User: Here is a nanobody and its target, an HPt domain-containing protein from Actinoplanes.

Target: MTADTSPPDIKAHLPEADAIVDALPWKLGDTDAERRRARGRVASLAHQVAGLLAVGWQVEEIRTALADSPTAADAPDPAAQEKRWRSALKQARHVKREAERPPWRPSD

Starting nanobody: QVQLVESGGGLVQAGDSLRLSCAASGRTSDLKAMAWFRQAPGKEREFVAAIRLRLERTYYADSVRGRFTISKDNAKNTVNLRMNSLKSEDTAIYYCAAQGEEFSGNPLKPENYDYWGQGTQVTVSS

Predicted structure:
């Protein structure tokens, strides 16, 4: 990823981000109120994914990170599911930053 | 395993409104998104509007934002496109498309749609 002085365009990436998070096994609930709250959590995670896309993450990297969450599908509700998927994305970002860190130098 | 049937096309005057409908039948419980695309003579097919069926998020091409509205009928597997303030450049064949359960892709891209209708002609005279 080359440096880019333009601000990230998160909104332009929302259609793709929505597709990614909508594929996840959300527990949407049975009532209109539960489904409305679940949609809010889906939308919130989609914004985080759009942010990763905007800074150059590939769709496959994001899908892999979300698939590596061992307990998110089993969480008791969409708020807990979102937290676990969000945590998986944060961990994947940390791992990626570590892999891109310059090699160790003798002067250190 | 999904059939899509468009209706509501026709000849209208510039400034008029028109409503297109797309009825889905078959294995529809797993559809992820539905969309409208259009193709004018001599042009490539272009995205018009889409809706993610479960999330209910809508998307519009810049050329139609504010004039067109996509919606779904919760009681039916039907998606509608309300087209207001029609212009001659809106003249095209309008196609309904749907993403099935096996792929949840960017709704703006025609290659991400598994099922397509046969299209309905919209002609806007000046």
């Amino acid at each position: 990823m080359t440096a880019d002085t333009s601000p990230p365009d998160i909104k332009a990436h929302l259609p793709e981000a929505d597709a990614i998070v909508d594929a996840l096994p959300w527990k949407l609930g049975d009532t209109d109120a539960e489904r409305r709250r679940a949609r809010g959590r889906v939308a919130s995670l989609a914004h985080q994914v759009a942010g990763l896309l905007a800074v150059g993450w590939q769709v496959e990297e994001i899908r892999t990170a979300l698939a590596d969450s061992p307990t998110a599908a089993d969480a008791p509700d969409p708020a807990a599911q979102e937290k676990r998927w969000r945590s998986a994305l944060k961990q994947a970002r940390h791992v990626k930053r570590e892999a891109e860190r310059p090699p160790w130098r003798p002067s250190d | 395993q999904v059939q899509l049937v468009e209706s509501g096309g026709g000849l209208v005057q510039a400034g008029d409104s028109l409503r297109l409908s797309c009825a889905a039948s078959g294995r529809t419980s797993d559809l992820k998104a539905m969309a409208w695309f259009r193709q004018a003579p001599g042009k490539e097919r272009e995205f018009v509007a889409a809706i993610r069926l479960r999330l209910e998020r809508t998307y519009y091409a810049d050329s139609v934002r504010g004039r067109f509205t996509i919606s779904k009928d919760n009681a039916k597997n039907t998606v509608n496109l309300r087209m207001n303030s029609l212009k001659s450049e809106d003249t095209a064949i309008y196609y309904c498309a749907a993403q099935g359960e096996e792929f949840s892709g960017n709704p703006l891209k025609p290659e991400n749609y598994d099922y397509w209708g046969q299209g309905t002609q919209v002609t806007v005279s000046s």

How does this design sit on the target?

Reply: It binds through CDR2 and CDR3 in the model. All structures and binding changes here are computational predictions, not measurements. Numbering is sequential along each chain.

In the binder's CDR2, Arg52 and Arg54 form salt bridges with target Asp22, Arg57 with Asp18, and Glu56 with Arg39. Leu55 rests against target Asp18 and Val42, while Tyr59 hydrogen-bonds to Asp18 and touches Pro15. In CDR3, Asn106, Pro107 and Leu108 gather around that same target proline, and Ser104 hydrogen-bonds to target Ala19 and Arg63.

User: The first round is Y59F. What happens?

Reply: Y59F is predicted to weaken binding. Phenylalanine still lies against target Pro15 and Asp18, but has no hydroxyl to hydrogen-bond with Asp18. Nearby contacts shift too: binder Arg52 gains a salt bridge to Asp18, while Arg54 and Glu56 lose theirs. The hydroxyl probably helps position the loop, and Tyr59 stays.

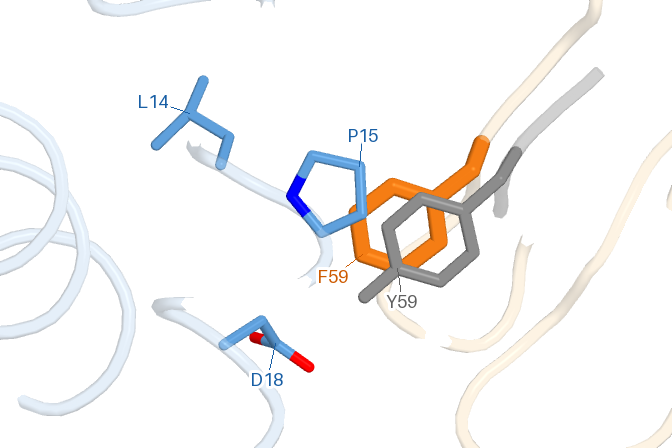
Y59F beside target Leu14, Pro15 and Asp18, with the old side chain gray, the new one orange and target residues blue. The close-ups each come from a single predicted structure, whose polar contacts are dashed; the text follows the consensus of the predictions, so the two can differ.

User: What about R54D?

Reply: Predicted affinity is far lower, and the model cannot place the binder reliably. Besides pairing with target Asp22, Arg54 hydrogen-bonds to the backbone of Asp22 and Leu24 and leans on Leu28. Aspartate is too short to do the same and brings negative charge toward an acidic residue, which likely explains the loss.

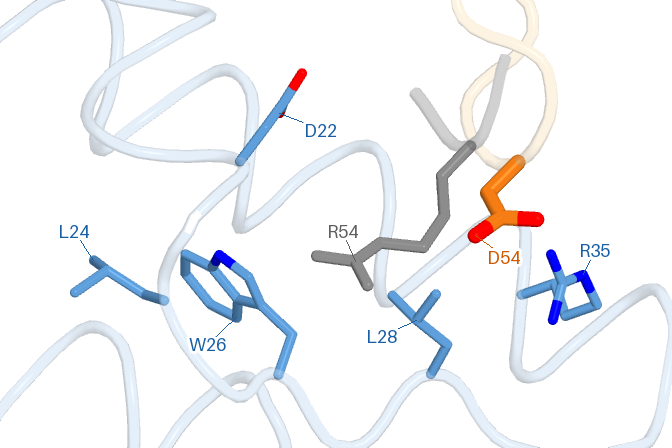
R54D with target Asp22, Leu24, Trp26, Leu28 and Arg35.

User: How does L108I compare?

Reply: It underperforms the running best in silico. Leucine and isoleucine both touch target Pro15, so the contacts offer no explanation. Branching closer to the backbone may suit this spot less well.

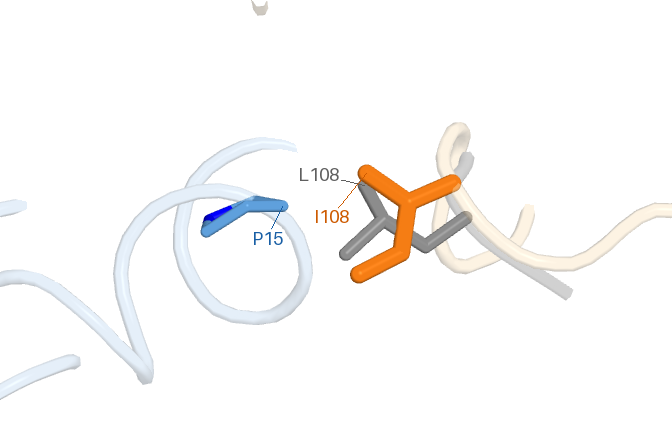
L108I next to target Pro15.

User: And E56G?

Reply: E56G is expected to reduce affinity sharply, with no dependable pose emerging. Glycine removes the side chain that lies along target Arg39 and pairs with its charge. It also makes the backbone more flexible, so a loosened CDR2 could be part of the cause.

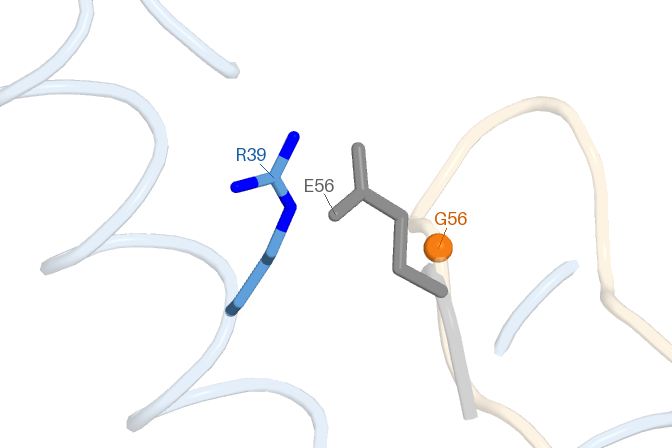
E56G next to target Arg39.

User: What does R57F do?

Reply: It is predicted to strengthen binding, and it becomes the running best. Binder position 57 gives up its salt bridge with Asp18, and the new ring settles against target Arg39, Val42 and Ala43. Binder Leu55 gains a backbone hydrogen bond to Arg39, while Arg54 and Glu56 lose their salt bridges. Covering this largely nonpolar stretch of helix seems to be worth more than those charge pairs.

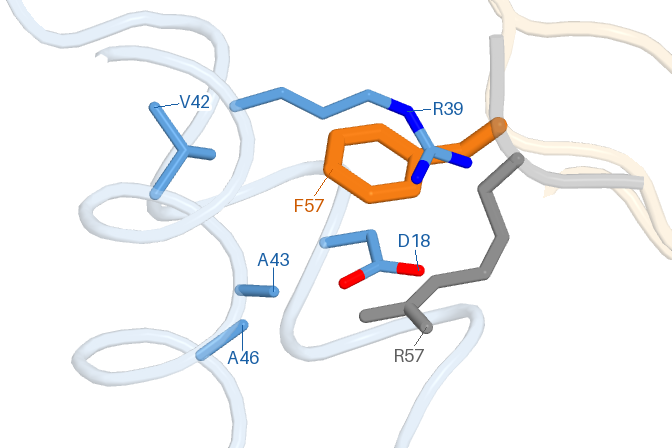
R57F with target Asp18, Arg39, Val42, Ala43 and Ala46.

User: With Phe57 in place, how does L108V fare?

Reply: Predicted affinity is lower. Valine still reaches target Pro15, so again no lost contact accounts for the result. Valine and isoleucine both branch at the beta carbon, which suggests that leucine's shape matters as well as its hydrophobicity.

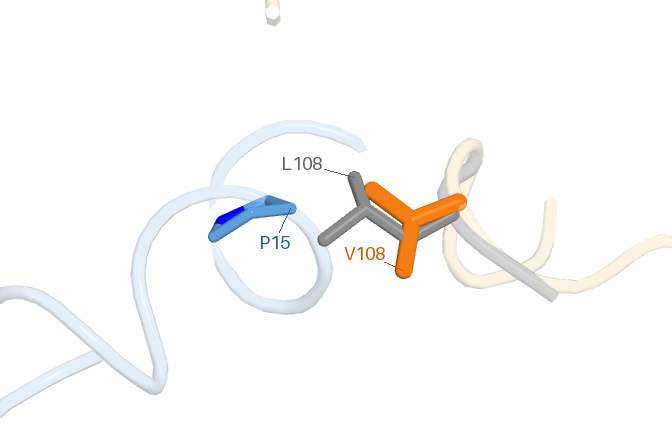
L108V next to target Pro15.

User: What comes of P107R?

Reply: This substitution is expected to hurt badly, and the complex no longer has a trustworthy arrangement. Binder Pro107 makes a compact, nonpolar contact with target Pro15. A long, charged arginine may be hard to fit there, even with acidic target residues nearby.

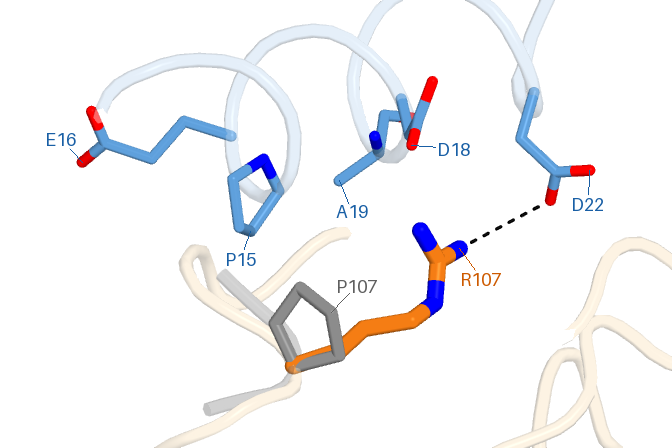
P107R with target Pro15, Glu16, Asp18, Ala19 and Asp22.

User: And N106D?

Reply: N106D underperforms in silico. In the running best, Asn106 lies against target Glu16, and aspartate keeps that contact. The shape hardly changes, so placing a negative charge beside the glutamate is a plausible cost in this design.

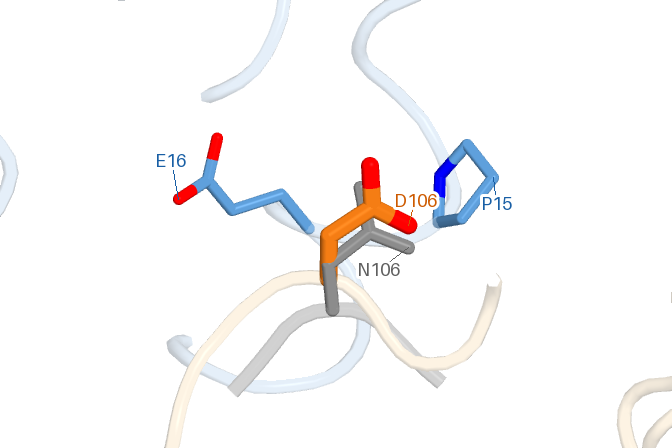
N106D with target Pro15 and Glu16.

User: What is the prediction for R52N?

Reply: It is predicted to weaken binding greatly, leaving the binder's position uncertain. Arg52 stretches across target Asp18, Ala19 and Asp22 and forms a salt bridge with the last. Asparagine has neither the reach nor the positive charge, and this acidic helix face probably calls for one or both.

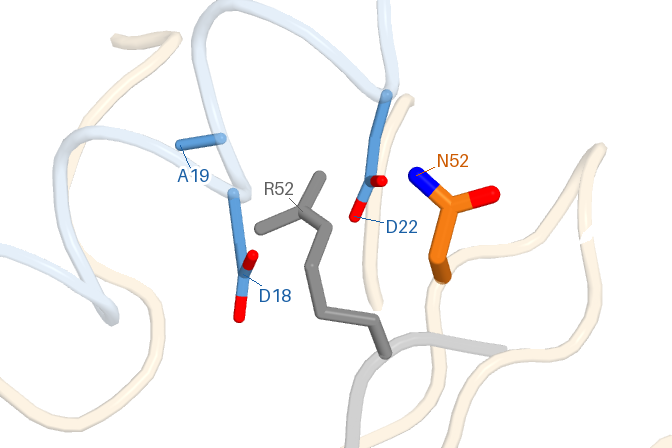
R52N with target Asp18, Ala19 and Asp22.

User: How does the combination F57T/F103Y/P107V do?

Reply: Predicted affinity is much lower. Binder position 57 leaves target Arg39, Val42 and Ala43, and the threonine only grazes Asp18. Phe103 rests on target Ala19, whereas Tyr103 just brushes Arg63, and Val107 has little contact with Pro15. Losing the ring at 57 is a reasonable suspect, but the substitutions come together and none can be singled out.

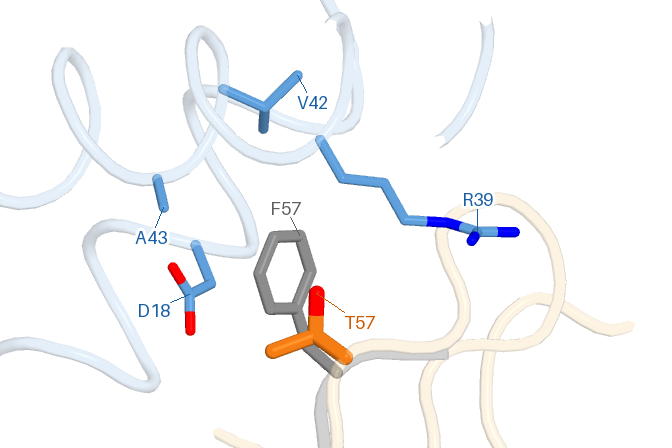
F57T with target Asp18, Arg39, Val42 and Ala43.

User: What about L55F?

Reply: L55F is expected to enhance affinity, and it joins Phe57 in the running best. Leucine at this point touches target Leu28, Arg39 and Val42. Phenylalanine keeps those contacts and the backbone hydrogen bond to Arg39, and also reaches Asp22, Trp26 and Arg35. Binder Arg54 shifts its packing from Leu28 to Trp26. The larger ring appears to fill the space between the target's loop and helix more completely.

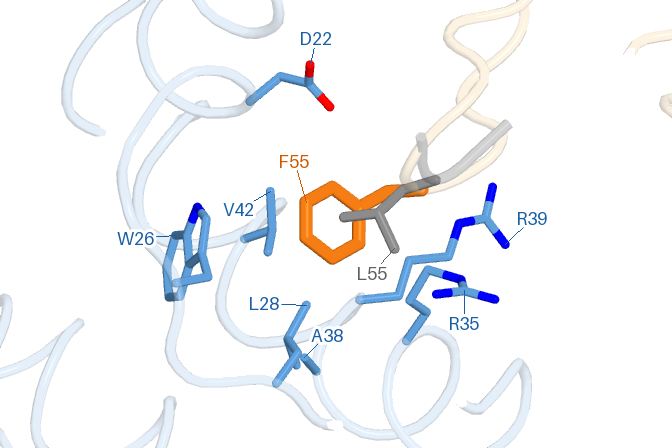
L55F with target Asp22, Trp26, Leu28, Arg35, Ala38, Arg39 and Val42.

User: What happens with F55L/E56G/F57S?

Reply: It underperforms the running best by a wide margin in silico, and no convincing pose is found. Both rings that cover target Arg39 and Val42 are gone, along with Glu56, which by now scarcely touches Arg39. Lost packing and a floppier loop could both contribute, though their shares cannot be separated.

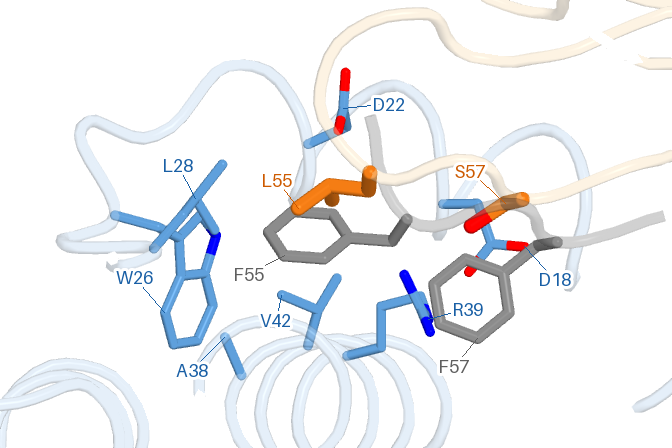
F55L and F57S with target Asp18, Asp22, Trp26, Leu28, Ala38, Arg39 and Val42.

User: And P107V/P110E/D114N?

Reply: This set is expected to help, and all of it carries forward into the running best. Val107 touches target Pro15 more lightly than proline does, and binder positions 110 and 114 have no consistent target contact before or after. Binder Asn106, however, gains packing against Pro15 and Glu16. CDR3 may be settling differently, but the contacts do not reveal which substitution is responsible. Since P107V also belongs to the earlier set with F57T, that set's result is no verdict on valine alone.

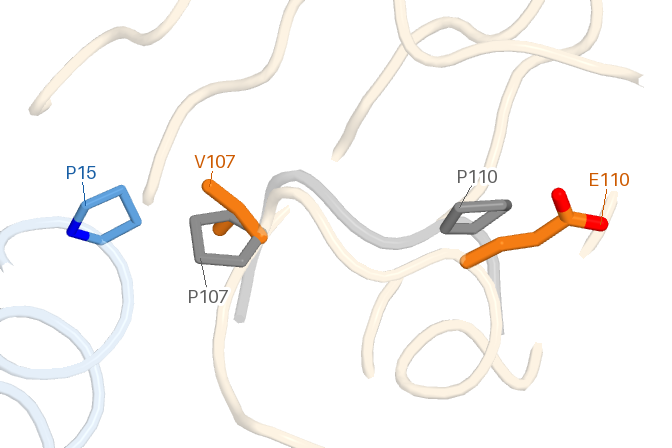
P107V and P110E with target Pro15.

User: How does N106D fare in this background?

Reply: Predicted affinity is essentially unchanged, so Asn106 stays. Either side chain lies against target Pro15 and Glu16. The same substitution is predicted to hurt in the earlier design, so any cost of the negative charge seems to depend on the surrounding residues.

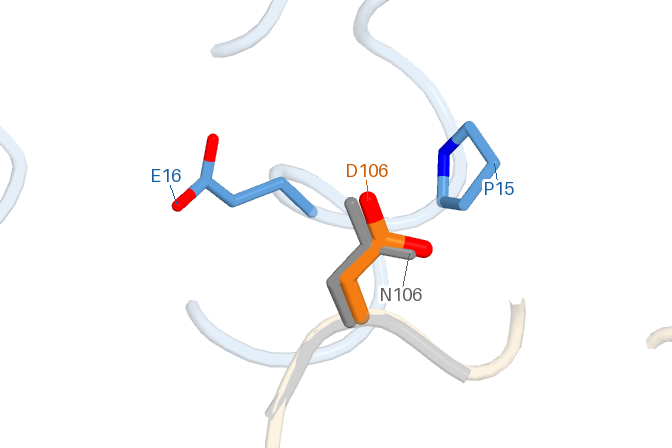
N106D with target Pro15 and Glu16.

User: What does F55R do?

Reply: It is expected to reduce affinity severely, and the model loses confidence in where the binder sits. In the running best, Phe55 nestles among target Trp26, Leu28, Arg39 and Val42. Arginine would put a positive charge into mostly hydrophobic surroundings, next to another arginine. Taken with the leucine and phenylalanine results, this suggests a need for nonpolar bulk.

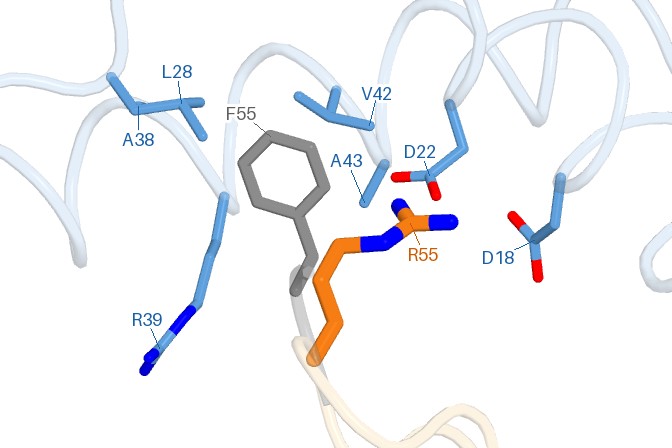
F55R with target Asp18, Asp22, Leu28, Ala38, Arg39, Val42 and Ala43.

User: And R52Q?

Reply: R52Q is predicted to weaken binding drastically. The binder adopts a different pose, with Gln52 against target Val95 instead of Asp18, Ala19 and Asp22. Glutamine is longer than asparagine but likewise neutral. Both results point to arginine's charge and reach as what holds the binder at the original site.

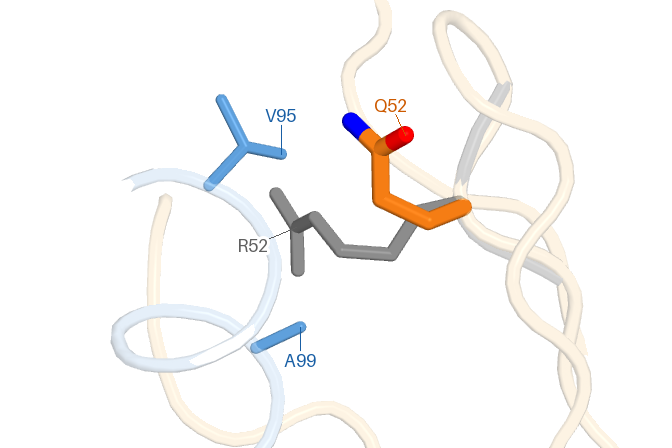
R52Q with target Val95 and Ala99, the old binder laid onto the new pose.

User: Which design is best overall, and what does this target want?

Reply: The best carries L55F/R57F/P107V/P110E/D114N. Its predicted affinity is far higher than that of the start, and its interface is modelled with confidence.

Final nanobody: QVQLVESGGGLVQAGDSLRLSCAASGRTSDLKAMAWFRQAPGKEREFVAAIRLRFEFTYYADSVRGRFTISKDNAKNTVNLRMNSLKSEDTAIYYCAAQGEEFSGNVLKEENYNYWGQGTQVTVSS

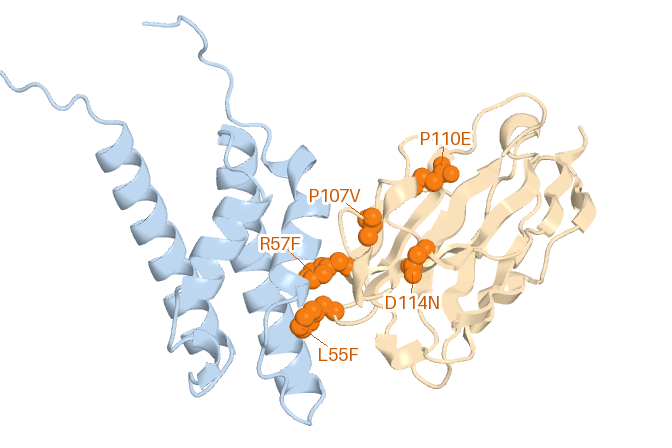
The whole final complex, with the target pale blue, the binder pale orange and side chains that differ from the start as orange spheres.

The predictions favor a CDR2 that combines polar anchors with aromatic packing. Binder position 52 needs arginine, lying across target Asp18 and Ala19 and pairing with Asp22. Arg54 ends up without its salt bridge but hydrogen-bonds to the backbone of target Asp22, Leu24 and Trp26, so a long hydrogen-bond donor appears to suit it. Tyrosine is preferred at 59, where its hydroxyl meets Asp18.

At binder positions 55 and 57, the predictions favor phenylalanine. Phe55 fits among target Trp26, Leu28, Arg39 and Val42, and Phe57 covers Arg39, Val42 and Ala43. In CDR3, they favor Leu108 against target Pro15, with Asn106 touching Pro15 and Glu16. Val107, Glu110 and Asn114 are supported only as a group.

The changes they argue against are neutral amides at 52, aspartate at 54, arginine at 55 or 107, loss of the hydroxyl at 59, and beta-branched residues at 108. Glycine at 56 is also best avoided, even though Glu56 contributes little direct contact in the final design.